Q: What chemical problem does this site pose?

A: The target, an antibiotic biosynthesis monooxygenase from Fervidibacillus, presents aromatic rings, prolines and aliphatic side chains among polar and charged groups. A binder has to cover the greasy parts without stranding the polar ones. Everything said here about structures and binding comes from computation, not measurement.

Q: The target sequence is: MKKVYITTGTSSYLQRIEKKFPDIPLLFLQNVEHALLFHETYGKSIFKLPRIYEIIEEAGFLPSKGFATFYYLPVLEEERPAFEHAIKKLGKTFKGSTGFIAYRILRPVKGDLYAVFSCWDKESSFKIWKKHQYLSAIWTSKNVEISKSMNYPNPTYYKGYQIGHDEEK

The starting design, an 84-residue minibinder, is: MKKRFSPEEREELIKDLIEFYREAVKELSPEEREELREIVILFIKGLLTGDYKKYFQEAFDLIPNASAKVIRLFFALEDKFNER

Predicted complex (target, then binder):
């Protein structure tokens, strides 16, 4: 099964990894908080302590420039079959969107945090897709009741990244 | 840097975090309790030191391997911090 290996770090640390493995196609993602390398492969990781995902749905080729997001979805173990069935419907929403490039639905190898990874020509294209609220329409996890006095919503959480290194440098 | 909290605001947020943890552990397994405890400690360290970037990022780095209940509680906490 094709996997994604992710490692986070400083830009300088990650660039040293890229230089050490120049023939491996690594996606460099950065934002104001940190940077990461995204390694999609059928093989083994080159990272010491990668975050590991299995790709259960995909379309498109990963770009060298643009804007990428991870939507993080905590899925209870008993919800996994229903979630994986429902989340497949997200593909049509991506393919119908202006500026869409690629997506990956990522199943965690450890823990319960799924990710919806998507790539766009620019952030504004993603923002238009986000406004339609397709993700919440397709999947709503059951609330985990903590107590009657602590009623927390089912949040969706995402992080956005610029794809590629700064060209001004 | 994100927000700066007054000493009074920090004290109130720490009280809220402790109460949040006390209520959450009632519905969590022992493993889930330890996961949440680590996260809450990091949030408290961020409030006490003012180094929010470091400690909140460390808390976020624990999430990919955590149980779904703990992850949802983390996201709820982060939402509340961003609202004030």
């Amino acid at each position: 099964m094709k996997k994604v290996y992710i490692t986070t770090g400083t830009s300088s640390y990650l660039q040293r990894i890229e230089k050490k493995f120049p023939d491996i196609p690594l996606l460099f993602l950065q934002n104001v908080e940190h940077a990461l390398l995204f390694h999609e492969t059928y093989g083994k990781s080159i990272f010491k302590l990668p975050r590991i995902y299995e790709i259960i749905e995909e379309a498109g080729f990963l770009p060298s420039k643009g804007f990428a997001t991870f939507y993080y979805l905590p899925v209870l173990e008993e919800e996994r079959p229903a979630f994986e069935h429902a989340i497949k419907k997200l593909g049509k929403t991506f393919k119908g969107s202006t500026g869409f490039i690629a997506y990956r639905i990522l199943r965690p190898v450890k823990g319960d945090l799924y990710a919806v990874f998507s790539c766009w020509d620019k952030e504004s294209s993603f923002k238009i897709w986000k406004k339609h609220q397709y993700l919440s329409a397709i999947w709503t996890s059951k609330n985990v009741e903590i107590s009657k006095s602590m009623n927390y919503p089912n949040p969706t959480y995402y992080k956005g990244y610029q794809i590629g290194h700064d060209e001004e440098k | 840097m994100k927000k700066r909290f007054s000493p009074e605001e920090r004290e109130e947020l720490i009280k809220d975090l402790i109460e949040f943890y006390r209520e959450a552990v009632k519905e969590l397994s022992p493993e889930e309790r330890e996961e949440l405890r680590e996260i809450v400690i990091l949030f408290i360290k961020g409030l006490l030191t003012g180094d929010y970037k470091k400690y909140f990022q460390e808390a976020f780095d624990l999430i990919p391997n955590a149980s779904a209940k703990v992850i949802r509680l983390f996201f709820a906490l982060e939402d509340k911090f961003n609202e004030r």

Which way does affinity move with isoleucine 71 to alanine, in the binder's fourth helix?

A: Upward, by prediction, and the mutation is kept. The starting design has no reliable placement on the target, whereas this candidate settles with Ala71 against the target's Pro74. A smaller side chain may let the helix approach more closely.

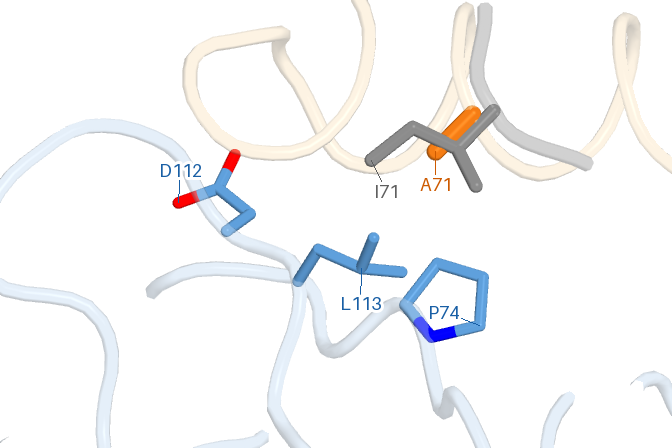
Isoleucine 71 to alanine near the target's Pro74, Asp112 and Leu113, with the old side chain gray, the new one orange and target residues blue. Only one of the repeated predictions is pictured each time, with dashes for its possible hydrogen bonds; the description keeps to bonds found in a majority of the models.

Q: After phenylalanine 75 to methionine, one turn along, does binding go down?

A: No, it is predicted to go up, so this becomes the best design so far. Both side chains touch the target's Tyr72, Pro74, Leu113 and Tyr157, and the binder's Phe74 now reaches Tyr157 too. Flexible methionine may fit this nonpolar patch better than a rigid ring.

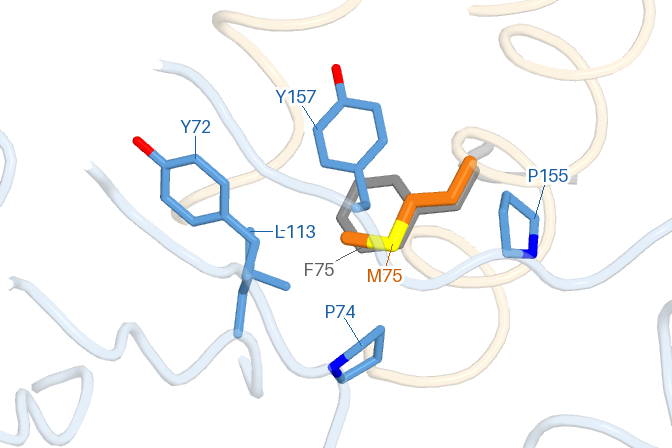
Phenylalanine 75 to methionine, with the target's Tyr72, Pro74, Leu113 and Tyr157.

Q: Is leucine 73 to lysine, in the same helix, positive, negative or null for affinity?

A: Strongly negative in the prediction, and it is dropped. Leu73 rests on the target's Ile146 and Ser147, but with lysine the binder has no dependable position. A charge is probably unwelcome against the isoleucine.

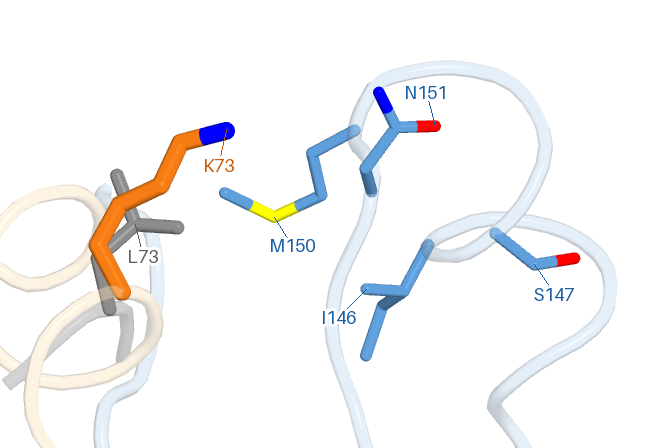
Leucine 73 to lysine, near the target's Ile146, Ser147 and Met150.

Q: Do glutamate 78 to aspartate and asparagine 82 to arginine, both in helix 4, damage the interface?

A: No, predicted binding benefits, and both carry forward. Asp78 retains glutamate's packing and hydrogen bond with the target's Tyr157 and adds a salt bridge to its Lys159. Asn82 has no lasting contact, while Arg82 brings a like charge near that lysine. The salt bridge is a plausible source of the gain, but neither mutation is tested alone.

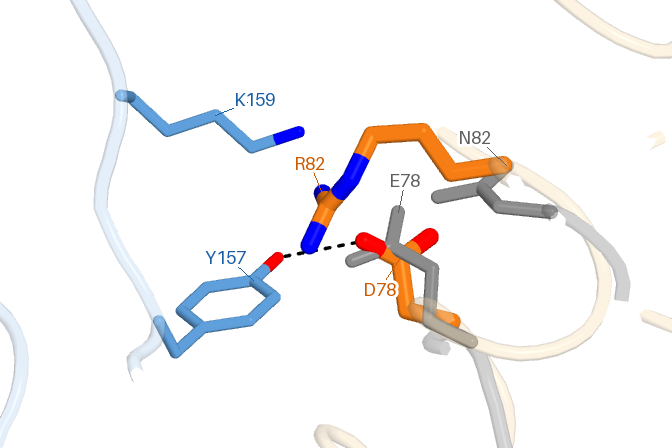
Glutamate 78 to aspartate and asparagine 82 to arginine, with the target's Tyr157 and Lys159.

Q: Should we expect improvement from aspartate 16 to proline, phenylalanine 20 to tyrosine, arginine 72 to phenylalanine and leucine 73 to aspartate together?

A: No, expect a steep decline, and none is kept. In helix 1, Asp16 grazes the target's Tyr152, and Phe20 lies on its Met150 and Tyr152. Arg72 contacts the target's Pro74, Asn143, Val144 and Ile146 and hydrogen-bonds to Asn154, while Leu73 covers Ile146. The candidate cannot be placed reliably. A helix-breaking proline, a lost hydrogen bond or another charge at position 73 could each contribute.

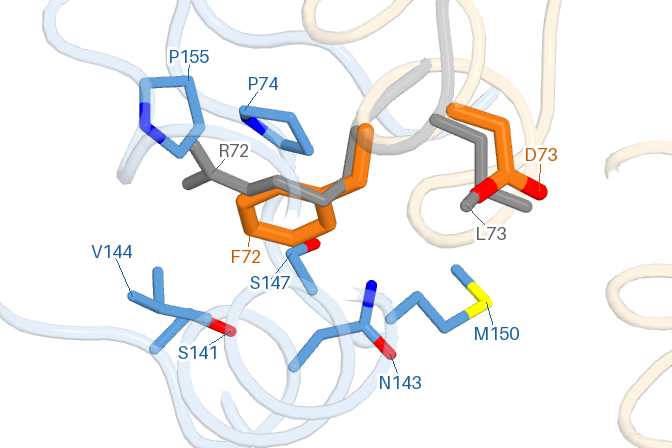
Arginine 72 to phenylalanine and leucine 73 to aspartate, near the target's Pro74, Asn143, Val144 and Met150.

Q: Where does affinity go with glutamate 27 to tyrosine, in helix 1?

A: It is predicted to stay put, so the best design so far stands. Glutamate touches the target's Ile146, and the ring extends this to Ser149 and Met150. The binder's Leu73 and Asp79 also gain contacts, but its Asp61 loses a salt bridge to the target's Arg51, and its Leu77 leaves the target's Tyr152. Gains and losses may cancel.

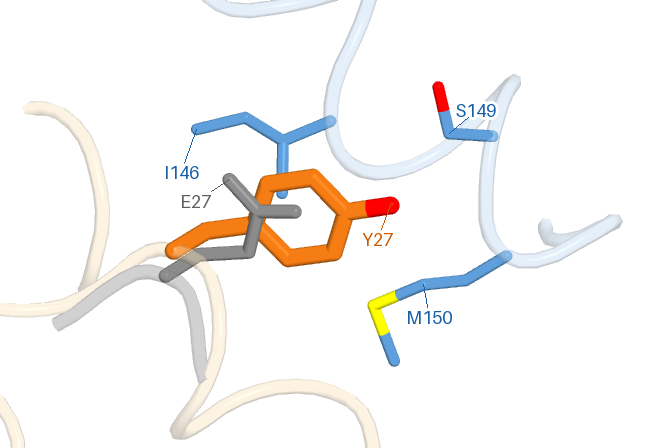
Glutamate 27 to tyrosine, with the target's Ile146, Ser149 and Met150.

Q: Does binding fall if we change methionine 75 back to phenylalanine?

A: Yes, the predicted fall is large, and methionine stays. The ring touches the same four target residues. Elsewhere, the binder's Asp79 gains the target's Pro153 and the Asp61 salt bridge disappears. These contacts hardly explain so large a drop, but both directions of the swap favor methionine, suggesting that shape matters here.

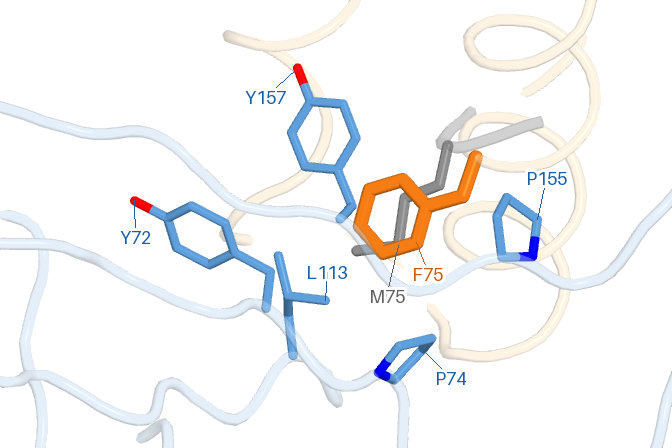
Methionine 75 to phenylalanine, with the target's Tyr72, Pro74, Leu113 and Tyr157.

Q: How would you rate glutamate 11 to arginine, in helix 1?

A: Null for predicted affinity, and it is not kept. Neither side chain has a persistent contact with the target, which probably explains why reversing the charge matters so little.

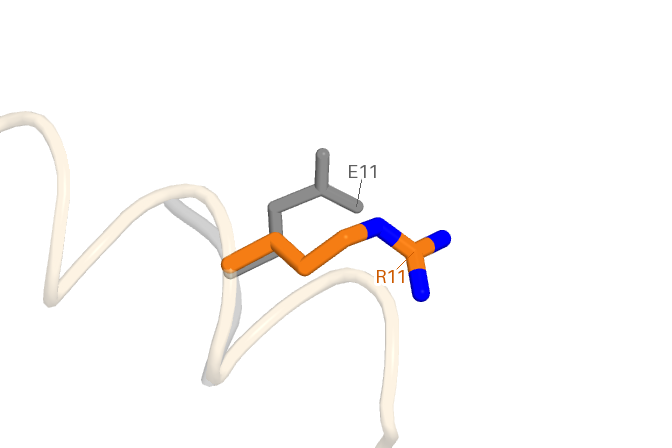
Glutamate 11 to arginine, with no target residue near enough to be drawn.

Q: Is the interface harmed by phenylalanine 20 to isoleucine, asparagine 65 to tyrosine and arginine 72 to histidine?

A: Yes, predicted binding suffers badly, and the candidate is discarded. Ile20 holds the target's Met150 but loses Tyr152. Tyr65, in helix 3, touches the target's Lys110 as asparagine does. His72 trades contact with Ile146 for Tyr152, and its hydrogen bond moves from Asn154 to Ser147. The binder's Glu23 and Ala24 leave Met150 as its Ala76 arrives there, and its Leu77 loses Tyr152. A weakened helix 1 grip or the missing arginine may be responsible, but the effects cannot be separated.

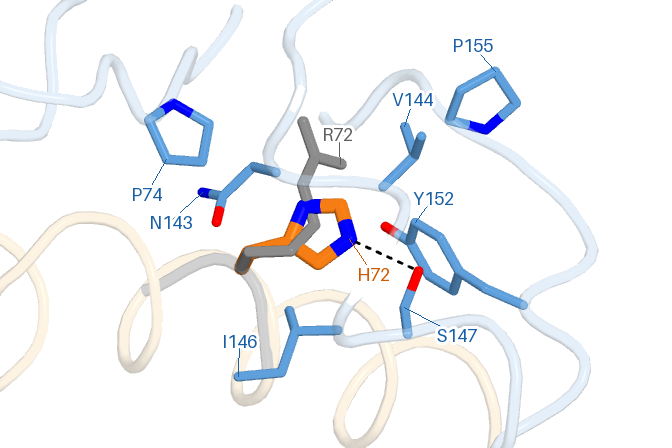
Arginine 72 to histidine, with the target's Pro74, Asn143, Val144, Ser147 and Tyr152.

Q: If we introduce aspartate 78 to serine, should the binder improve?

A: No, a large decline is expected, and aspartate stays. Asp78 engages the target's Tyr157 and Lys159, whereas the serine candidate finds no trustworthy placement. Both acids tried here hydrogen-bond to the tyrosine, so serine probably lacks the reach or charge required.

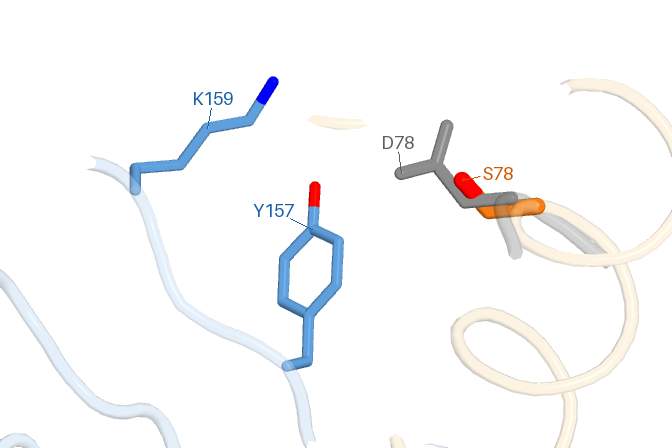
Aspartate 78 to serine, with the target's Tyr157 and Lys159.

Q: Which way does affinity move with methionine 1 to serine, glutamate 27 to tyrosine, proline 64 to alanine and aspartate 79 to asparagine?

A: Upward in the prediction, and all four join the best design so far. Position 1 has no stable target contact either way. Tyr27 adds the target's Met150 to Ile146, and Ala64, in helix 3, touches its Arg51 as proline does. In helix 4, Asn79 replaces packing on the target's Pro155 with a hydrogen bond to Asn154. The binder's Asp61 salt bridge and its Leu77 contact with Tyr152 are lost. Tyr27 alone is neutral, so the other mutations or the combination presumably matter.

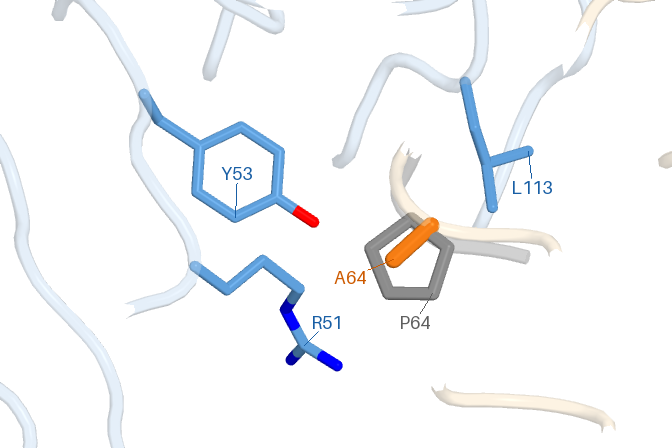
Proline 64 to alanine, near the target's Arg51, Tyr53 and Leu113.

Q: Does binding go down after alanine 24 to valine, isoleucine 63 to arginine, lysine 69 to leucine and phenylalanine 74 to leucine?

A: Yes, sharply by prediction, and all are dropped. Beforehand, these binder residues respectively touch the target's Met150, Leu113, Ile146 and, faintly, Tyr157. Afterward, no convincing complex emerges. Crowding at position 24 or a charge beside Leu113 could be the cause, though no mutation is isolated.

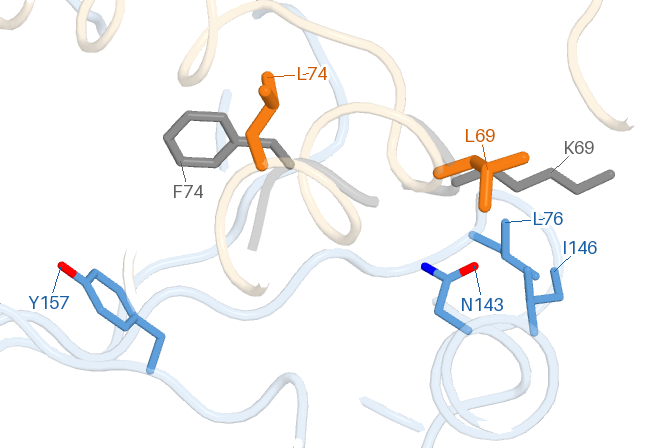
Lysine 69 to leucine and phenylalanine 74 to leucine, near the target's Leu76, Asn143, Ile146 and Tyr157.

Q: What rating goes to arginine 4 to glutamine, isoleucine 63 to alanine and glutamate 83 to serine?

A: Positive for predicted affinity, and all three are kept. Positions 4 and 83, near the binder's ends, have no regular target contact before or after. In helix 3, Ala63 only brushes the target's Leu113, which isoleucine presses against, and the binder's Ala71 now reaches that leucine. The binder's Phe60 gains the target's Arg51, its Gln57 swaps a hydrogen bond to His34 for contact with Thr8, and its Arg72 leaves Ser147. Less bulk may let the helices reseat, but the credit belongs to the group.

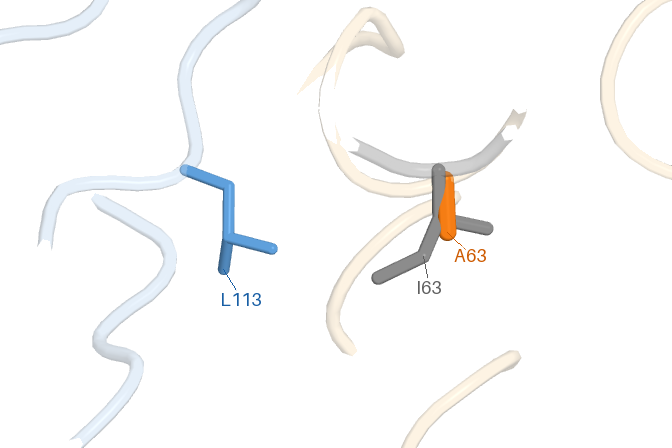
Isoleucine 63 to alanine, beside the target's Leu113.

Q: Would valine 25 to leucine, asparagine 65 to histidine and alanine 66 to serine damage the interface?

A: No, predicted binding holds about level, and the candidate is not adopted. Position 25, in helix 1, makes no sustained target contact with either residue. His65 preserves the contact with the target's Lys110. Loop residue 66 keeps its hydrogen bond to the target's Asp112, a backbone-to-backbone link that either residue can supply.

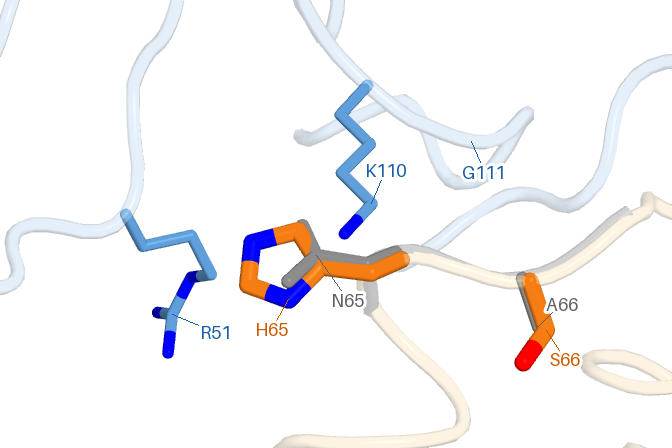
Asparagine 65 to histidine and alanine 66 to serine, near the target's Arg51, Lys110 and Gly111.

Q: Should we expect improvement from asparagine 65 to histidine alone?

A: No, expect no meaningful change, so asparagine stays. Both residues lie against the target's Lys110, and that contact appears indifferent to the swap.

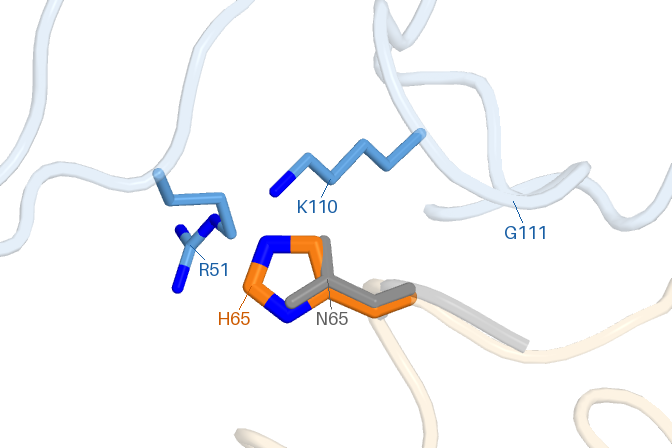
Asparagine 65 to histidine, near the target's Arg51, Lys110 and Gly111.

Q: Which design is best overall?

A: The candidate that adds Gln4, Ala63 and Ser83 to the earlier retained mutations. It has a confidently modelled interface and is predicted to bind far better than the start.

Its sequence is: SKKQFSPEEREELIKDLIEFYREAVKYLSPEEREELREIVILFIKGLLTGDYKKYFQEAFDLAANASAKVARLFMALDNKFRSR

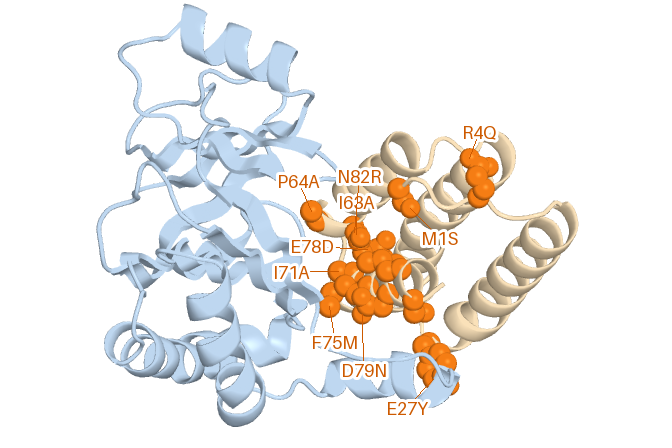
The final complex, with the target pale blue, the binder pale orange and side chains that differ from the start as orange spheres.

Q: What does this target want from a binder?

A: The predictions favor an interface centered on the binder's helix 4: small Ala71 against the target's Pro74, flexible Met75 against Pro74 and Tyr157, nonpolar Leu73 on Ile146, and an acid at position 78 hydrogen-bonded to Tyr157. The binder's Arg72 bonds to the target's Asn154, though it is never changed alone, and its Arg82 ends up paired with the target's Glu33.

Around this core, the binder's Phe20, Ala24 and Tyr27 cover the target's Met150, its Phe60 lies across Arg51, Tyr72, Tyr157 and Lys159, and the backbones of its Ala66 and Ala68 hold Asp112. Binder position 11 tolerates a charge reversal, and position 65 accepts histidine. The predictions argue against a bulky isoleucine at 71, a charge at 73, phenylalanine at 75 and serine in place of the acid at 78.